Side-chain replacements in a nanobody against a bacterial recombinase

Target, a bacterial recombinase: MEKLDKIFSEYVRIRDADANGYVHCYCCGYPIHWTNAQAMHFMNRRHLGTRFNEENVNAGCPPCNMYQNGNLEAYEAHLIREYGDSIIEKLTMLKTTVTKFAPYEIEEMTKHYKMEVKRLKKEKGL

Starting nanobody (VHH): QVQLVESGGGLVQAGGSLRLSCAASGITIKEYAMAWYRQDPGKQRALVARIRRGGYTVYDDSVKGRFTISRDNAKNTVHLQMNSLKPEDTAVYYCNAADLIPGEDYWGQGTQVTVSS

Computed backbone of the complex, before any changes:
């Protein structure tokens, strides 16, 4: 699990970066280099049903991630703007779904995101 | 003065393809998330596809695997490749540029797509 968490975080930050390596915080819009950004979970990362959901996890700045309860309104508004009104219901349903990962599933996801990070770094020149 | 100009719409038979184009002027699209929305009569515009500044794409479930959004920052254009078209894809399609800072979205005037059975 720890290896998957690490590579998934790297994937989210690289995914959200432009060709110069900068993300714009999903909550406040502030530009930050992906190496200083954090993967922010809208539904808390303790919930396995949404922990690796790519809609639920977006790159942001440390202040917004540290004060997430204070910035959840901005996060929610951005999610609705991007995915439509039903996204909150979808994520709530996924959050409450009983989810377990077998060891081979964790390994498969880890391999997948390692390949995606390599591909994206090459495409973006990072 | 910002302009988004859509082209490539038209009449096509079910199973066919269309490629929509959006040419932007007055903004540099590399700084924006670009999207295609559709509008049905009497309804609000609905997201069809979005491409973030970093290239990440988002699709409505009804078009996944059939539609592909792409951007060309050098030409200041965005495209929607529409394959395996169905009659329910019939709508007016709008190009959208969204600023990450709240307050400014830009919209095109729309292009009609009509899919006959």
């Amino acid at each position: 699990m720890e290896k998957l968490d690490k590579i998934f975080s790297e994937y989210v930050r690289i995914r959200d970066a432009d060709a110069n390596g900068y993300v714009h915080c999903y909550c406040c819009g502030y530009p930050i280099h992906w190496t200083n950004a954090q993967a922010m979970h809208f539904m808390n990362r303790r919930h396995l049903g949404t922990r690796f959901n790519e809609e639920n996890v977006n790159a942001g700045c440390p202040p917004c991630n540290m004060y997430q309860n204070g910035n959840l309104e901005a996060y929610e508004a951005h999610l609705i703007r991007e995915y439509g009104d039903s996204i909150i219901e979808k994520l709530t349903m996924l959050k409450t779904t009983v989810t377990k990962f077998a060891p081979y599933e964790i390994e498969e996801m880890t391999k997948h995101y390692k390949m995606e990070v390599k591909r994206l770094k090459k495409e973006k020149g990072l | 003065q910002v302009q988004l100009v859509e082209s490539g719409g038209g009449l096509v038979q079910a199973g066919g393809s269309l490629r929509l184009s959006c040419a932007a002027s007055g903004i540099t699209i590399k700084e924006y998330a670009m999207a295609w929305y559709r509008q049905d009569p009497g309804k609000q515009r609905a997201l069809v596809a979005r491409i973030r500044r970093g290239g990440y794409t988002v699709y409505d479930d009804s078009v996944k695997g059939r539609f592909t959004i792409s951007r060309d920052n050098a030409k200041n254009t965005v495209h929607l490749q529409m394959n395996s078209l169905k009659p329910e894809d019939t709508a007016v399609y709008y190009c959208n540029a969204a600023d990450l800072i709240p307050g400014e979205d830009y919209w095109g005037q729309g292009t009609q797509v009509t899919v006959s059975s």

The site spans helical target residues (Arg15, Asp16, His78, Arg81, Glu82, Tyr83, Lys124), strand residues (His24, Gly29, Asn58) and loop residues (Asp18, Tyr26, Cys28, Glu54). The nanobody meets it with CDR2 and CDR3. Numbering is sequential along each chain, not an antibody scheme. All structures and binding changes here are computed from predicted interfaces, not measured.

1. G54S, in CDR2, is predicted to be neutral. Serine keeps glycine's backbone hydrogen bond to target Lys124, adds one to the backbone of Arg15 and rests against Asp16. These extra contacts bring no clear gain, so the starting sequence remains the best design so far.

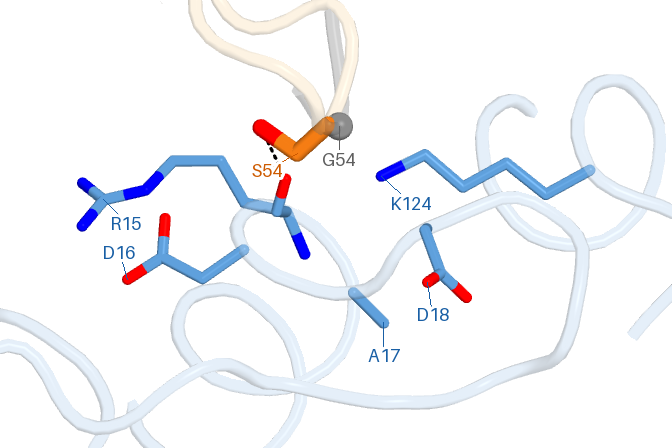
G54S near target Arg15, Asp16 and Lys124, with the old side chain gray, the new one orange and target residues blue. The close-ups each come from a single predicted structure, whose polar contacts are dashed; the discussion ignores those that don't recur across predictions.

2. With R52S, in CDR2, predicted binding is weaker. Although close to the target's positive Arg15, the arginine forms salt bridges with Asp16 and Glu82 and hydrogen bonds with Asn58 and Tyr83. The variant cannot be placed reliably, plausibly because a short, uncharged serine cannot span that network. Arginine stays.

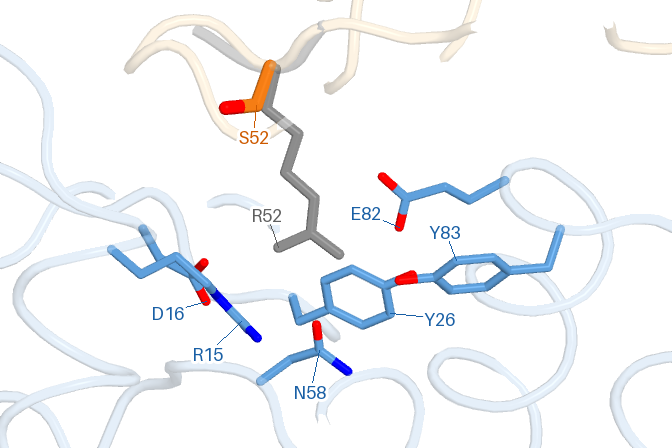
R52S laid onto the earlier pose, with target Asp16, Asn58, Glu82 and Tyr83.

3. V58I, in CDR2, is predicted to be beneficial. Valine touches target Tyr83, while isoleucine, one carbon larger, reaches Glu82 as well. The added nonpolar surface probably fills this space more fully. This becomes the best design so far.

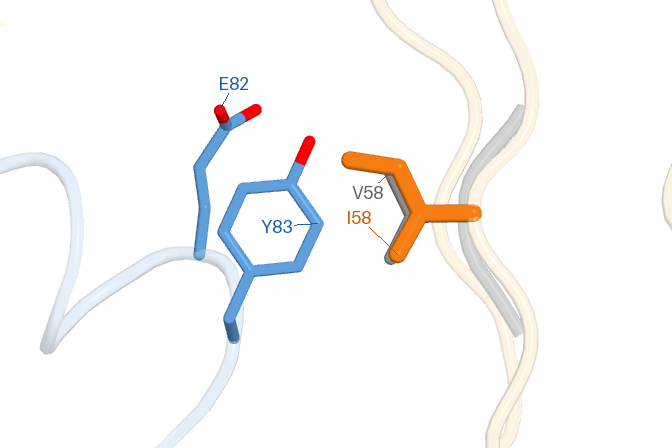
V58I beside target Glu82 and Tyr83.

4. G54R/L100F is predicted to bind far worse and is dropped. Before the change, binder Gly54 bonds to target Lys124, and Leu100 in CDR3 lies against His78 and bonds through its backbone to Arg81. Both replacements add bulk, so crowding is possible, but the variant has no dependable pose and neither can be singled out.

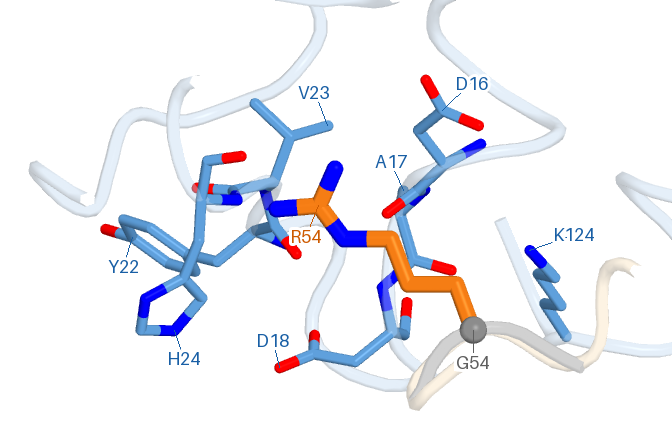
G54R laid onto the earlier pose, with target Asp16, Asp18, His24 and Lys124.

5. For R53Q/Y56R, both in CDR2, the modelled interaction gets much weaker. Glutamine still touches target His24 but loses the arginine's hydrogen bond to it and the salt bridge to Asp18. At binder position 56, tyrosine lies against target Arg15 and hydrogen-bonds to Glu54. The incoming arginine bonds to Tyr83 and the Glu54 backbone, but puts a positive charge beside Arg15. Repulsion may contribute, though neighbouring contacts also shift. Neither replacement is kept.

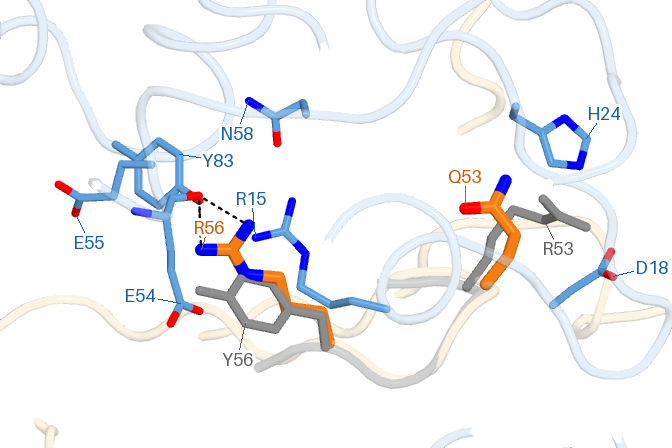
R53Q/Y56R among target Arg15, Asp18, His24, Glu54 and Tyr83.

6. Y56D has a strongly negative predicted effect, and tyrosine stays. Aspartate might seem a natural partner for target Arg15, but it lacks the ring that covers that residue and brings negative charge toward Glu54. With no reliable pose, this is an inference, but shape appears to matter more here than an opposite charge.

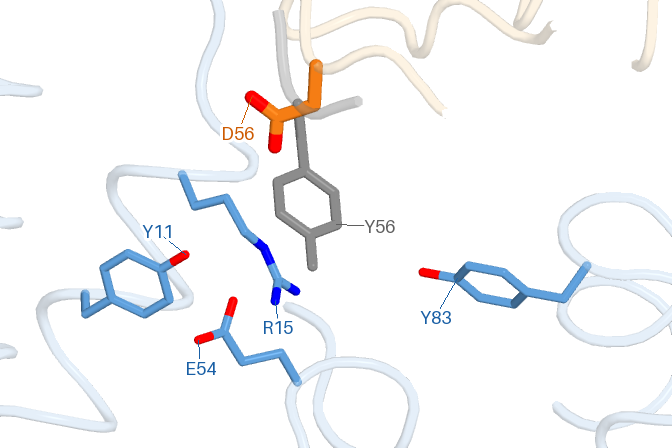
Y56D near target Tyr11, Arg15, Glu54 and Tyr83.

7. I58T is predicted to be deleterious. Threonine retains the contact with target Tyr83 but not with Glu82, and binder Arg50 loses a hydrogen bond to the backbone of target Arg81. A smaller, more polar side chain seems to fill the space less well, so isoleucine stays.

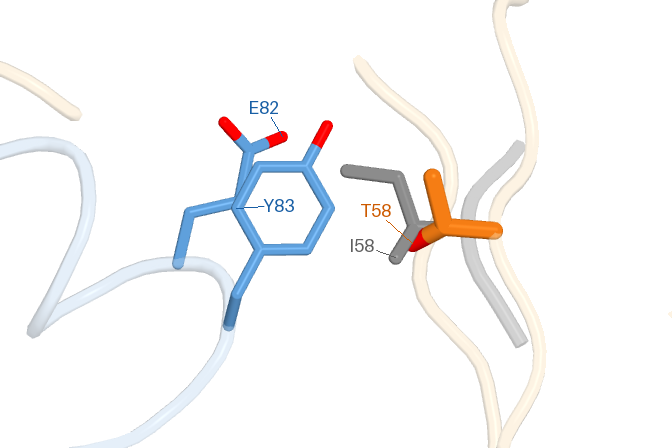
I58T beside target Glu82 and Tyr83.

8. Predicted binding is far weaker with R50D/Y56D, which is discarded. Arg50, in CDR2, lies against target Glu82 and hydrogen-bonds to the backbones of Arg81 and Glu82. Aspartate cannot donate those bonds and could repel Glu82. The variant's placement is uncertain, however, and Y56D alone already carries a large predicted penalty, so the cost of R50D is unknown.

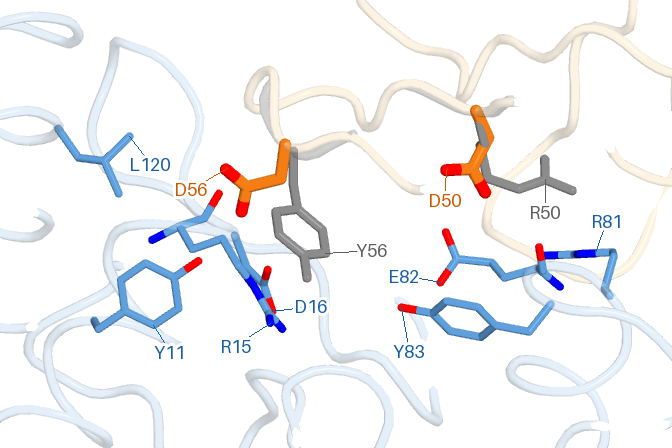
R50D/Y56D laid onto the earlier pose, with target Arg15, Arg81, Glu82 and Tyr83.

9. G54I is predicted to bind much worse and is not retained. Glycine bonds through its backbone to target Lys124, whereas the isoleucine variant settles into no trustworthy pose. Since serine is tolerated, this spot by target Arg15 and Asp16 probably has room for a small side chain but not a branched, hydrophobic one.

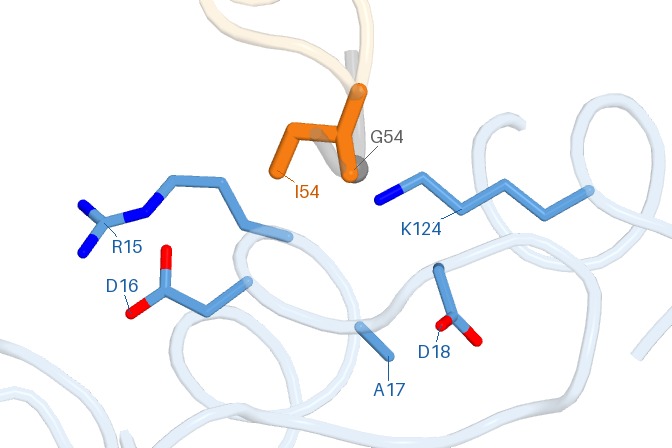
G54I near target Arg15, Asp16 and Lys124.

10. With G54S/I101V, the modelled interaction gets stronger. Serine again adds contacts with target Arg15 and Asp16. In CDR3, valine keeps isoleucine's contacts with target Cys28 and Gly29 and also meets His78, perhaps because the smaller residue lets the loop sit closer. The neutral prediction for G54S in design 1 points toward I101V or the combination, but valine is not tested alone. Both enter the best design so far.

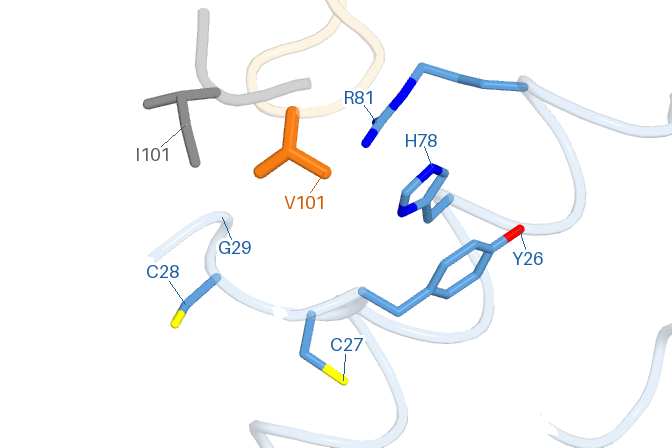
I101V among target Cys28, Gly29 and His78.

11. L100I/P102S, both in CDR3, has a positive predicted effect. Leucine lies against target His78, Arg81 and Glu82. Isoleucine lies against Tyr26, His78 and Glu82 and bonds through its backbone to Arg81. Proline makes no lasting target contact, and serine only grazes Arg81. Binder Arg50 also gains a salt bridge with target Glu82, and binder Val101 a backbone hydrogen bond to His78. New branching or a freer backbone could reseat the loop, and the pair is carried forward together.

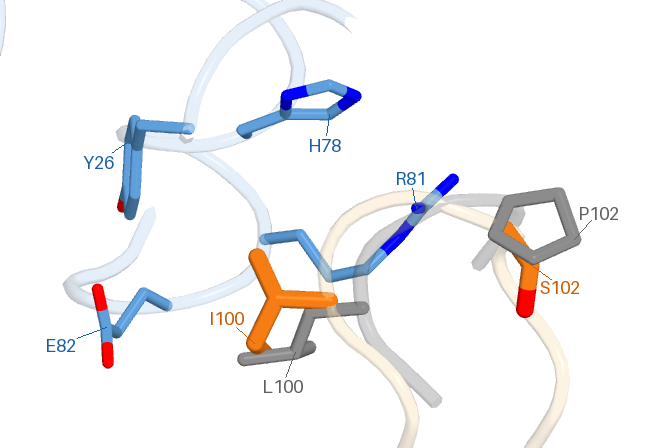
L100I/P102S with target Tyr26, His78, Arg81 and Glu82.

12. I58L/G103L is predicted to be strongly deleterious and is set aside. Leucine at binder position 58 touches target Glu82 and Tyr83 just as isoleucine does, and position 103 in CDR3 only brushes Arg81 before and after. Binder Asp99 and Asp105 gain bonds to target Arg81, while binder Val101 loses its backbone bond to His78. These contacts do not explain so large a change.

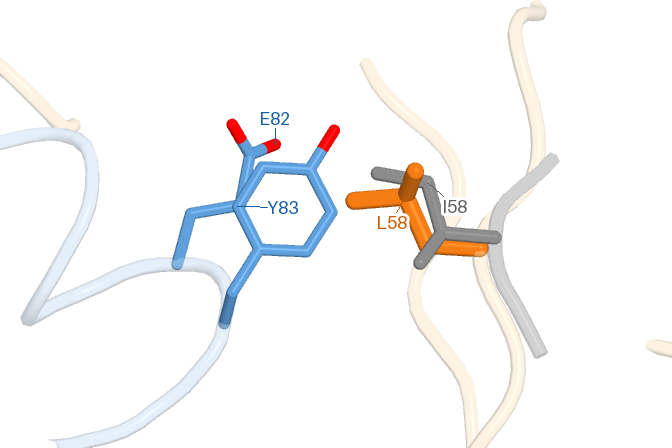
I58L beside target Glu82 and Tyr83.

13. S54T/Y56V makes predicted binding much weaker. Threonine touches target Asp16 and Ala17 but loses serine's hydrogen bonds to Arg15 and Lys124. Valine still meets Arg15 but has no hydroxyl for target Glu54, and binder Arg50 loses its salt bridge. Either replacement could be responsible, and both are dropped.

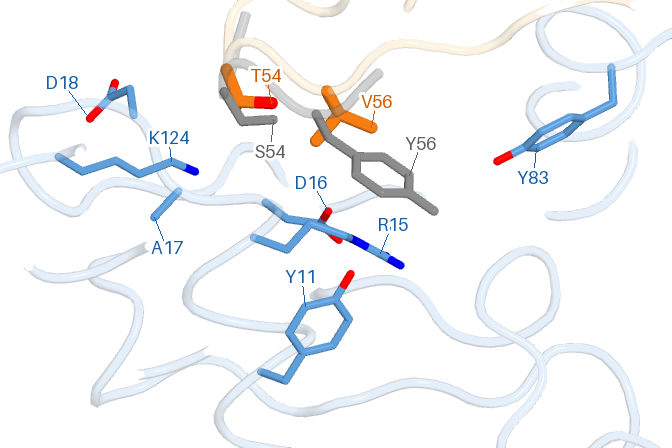
S54T/Y56V near target Arg15, Asp16, Ala17 and Lys124.

14. For S54W/G103D, the predicted effect is strongly negative, and neither is kept. Tryptophan replaces a serine fitted against target Arg15, Asp16 and Lys124, while aspartate replaces a glycine that scarcely reaches Arg81. No convincing pose emerges. Crowding at binder position 54 would fit design 9, but losing glycine's flexibility at 103 may also matter.

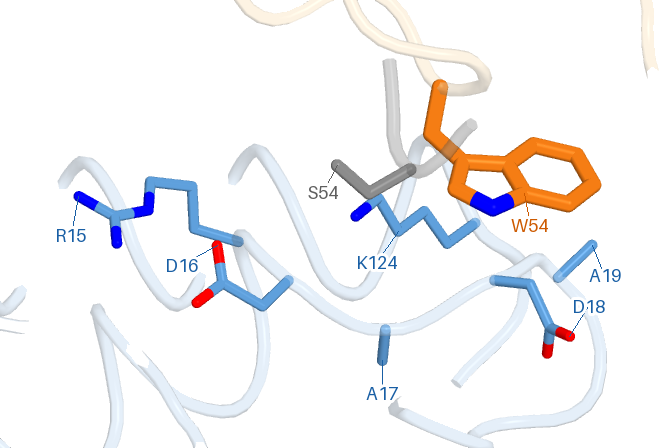
S54W near target Arg15, Asp16, Asp18 and Lys124.

15. R53I is predicted to bind far worse, so arginine stays. It forms a salt bridge with target Asp18 and both touches and hydrogen-bonds to His24, while isoleucine holds no steady contact. The losses spread: binder Arg50 gives up its salt bridge with target Glu82, binder Ile100 its contact with Glu82, and binder Val101 its contact with Gly29. This suggests a wider shift in the fit.

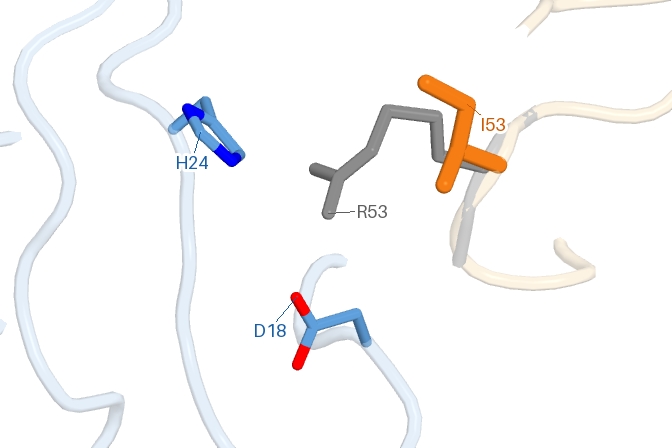
R53I near target Asp18 and His24.

16. R53Q/I100L is predicted to be neutral, leaving the best design so far unchanged. Glutamine keeps none of arginine's contacts with target Asp18 and His24. Leucine retains His78, Glu82 and the backbone bond to Arg81 but loses Tyr26, and binder Val101 loses contact with target His78. The contacts do not explain why this costs so little. The Asp18 salt bridge appears dispensable here, so design 15 may reflect isoleucine's branching or hydrophobicity more than the missing charge.

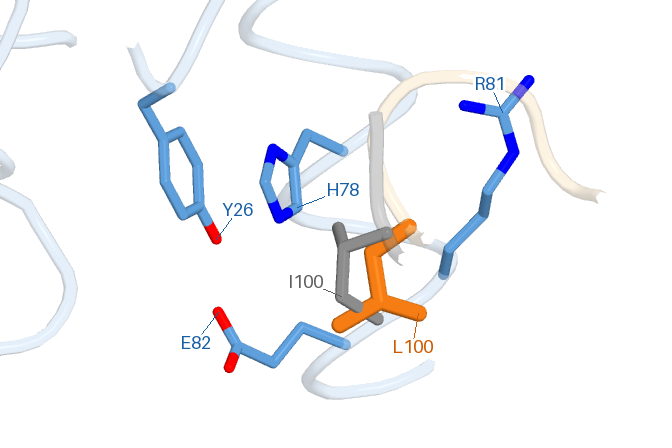
I100L with target Tyr26, His78, Arg81 and Glu82.

The best overall is design 11, which carries G54S/V58I/L100I/I101V/P102S and is predicted to bind far better than the start, with a confidently modelled interface.

Final sequence: QVQLVESGGGLVQAGGSLRLSCAASGITIKEYAMAWYRQDPGKQRALVARIRRSGYTIYDDSVKGRFTISRDNAKNTVHLQMNSLKPEDTAVYYCNAADIVSGEDYWGQGTQVTVSS

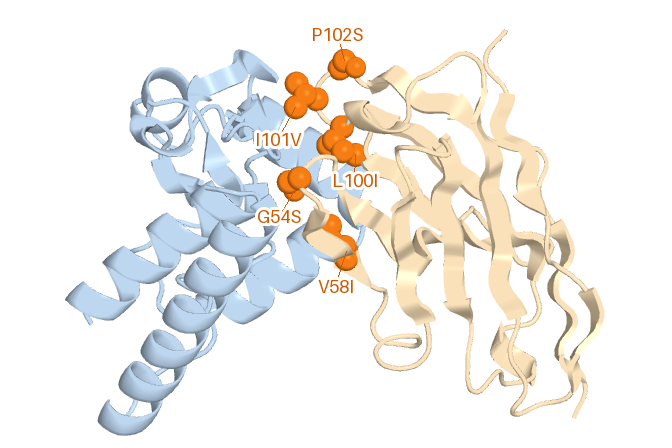
The final complex, with the target pale blue, the binder pale orange and side chains that differ from the start as orange spheres.

For this target, the predictions favor a polar CDR2 network flanked by closely fitted nonpolar residues. Binder Arg52 bridges target Asp16 and Glu82, and binder Arg50 also engages Glu82, though it is never replaced alone. Tyrosine suits binder position 56, covering target Arg15 and bonding to Glu54. Position 53 favors a long polar side chain: arginine, or glutamine in at least one combination. Position 54 favors glycine or serine, and position 58 isoleucine against target Glu82 and Tyr83. In CDR3, isoleucine or leucine at 100 and valine at 101 suit the surface around target His78, with serine at 102 adopted only as part of a pair.

The predictions argue against larger residues at binder position 54, serine at 52, isoleucine at 53, aspartate at 56 and threonine at 58. Replacing binder Gly103 also warrants caution, although that evidence comes only from paired replacements.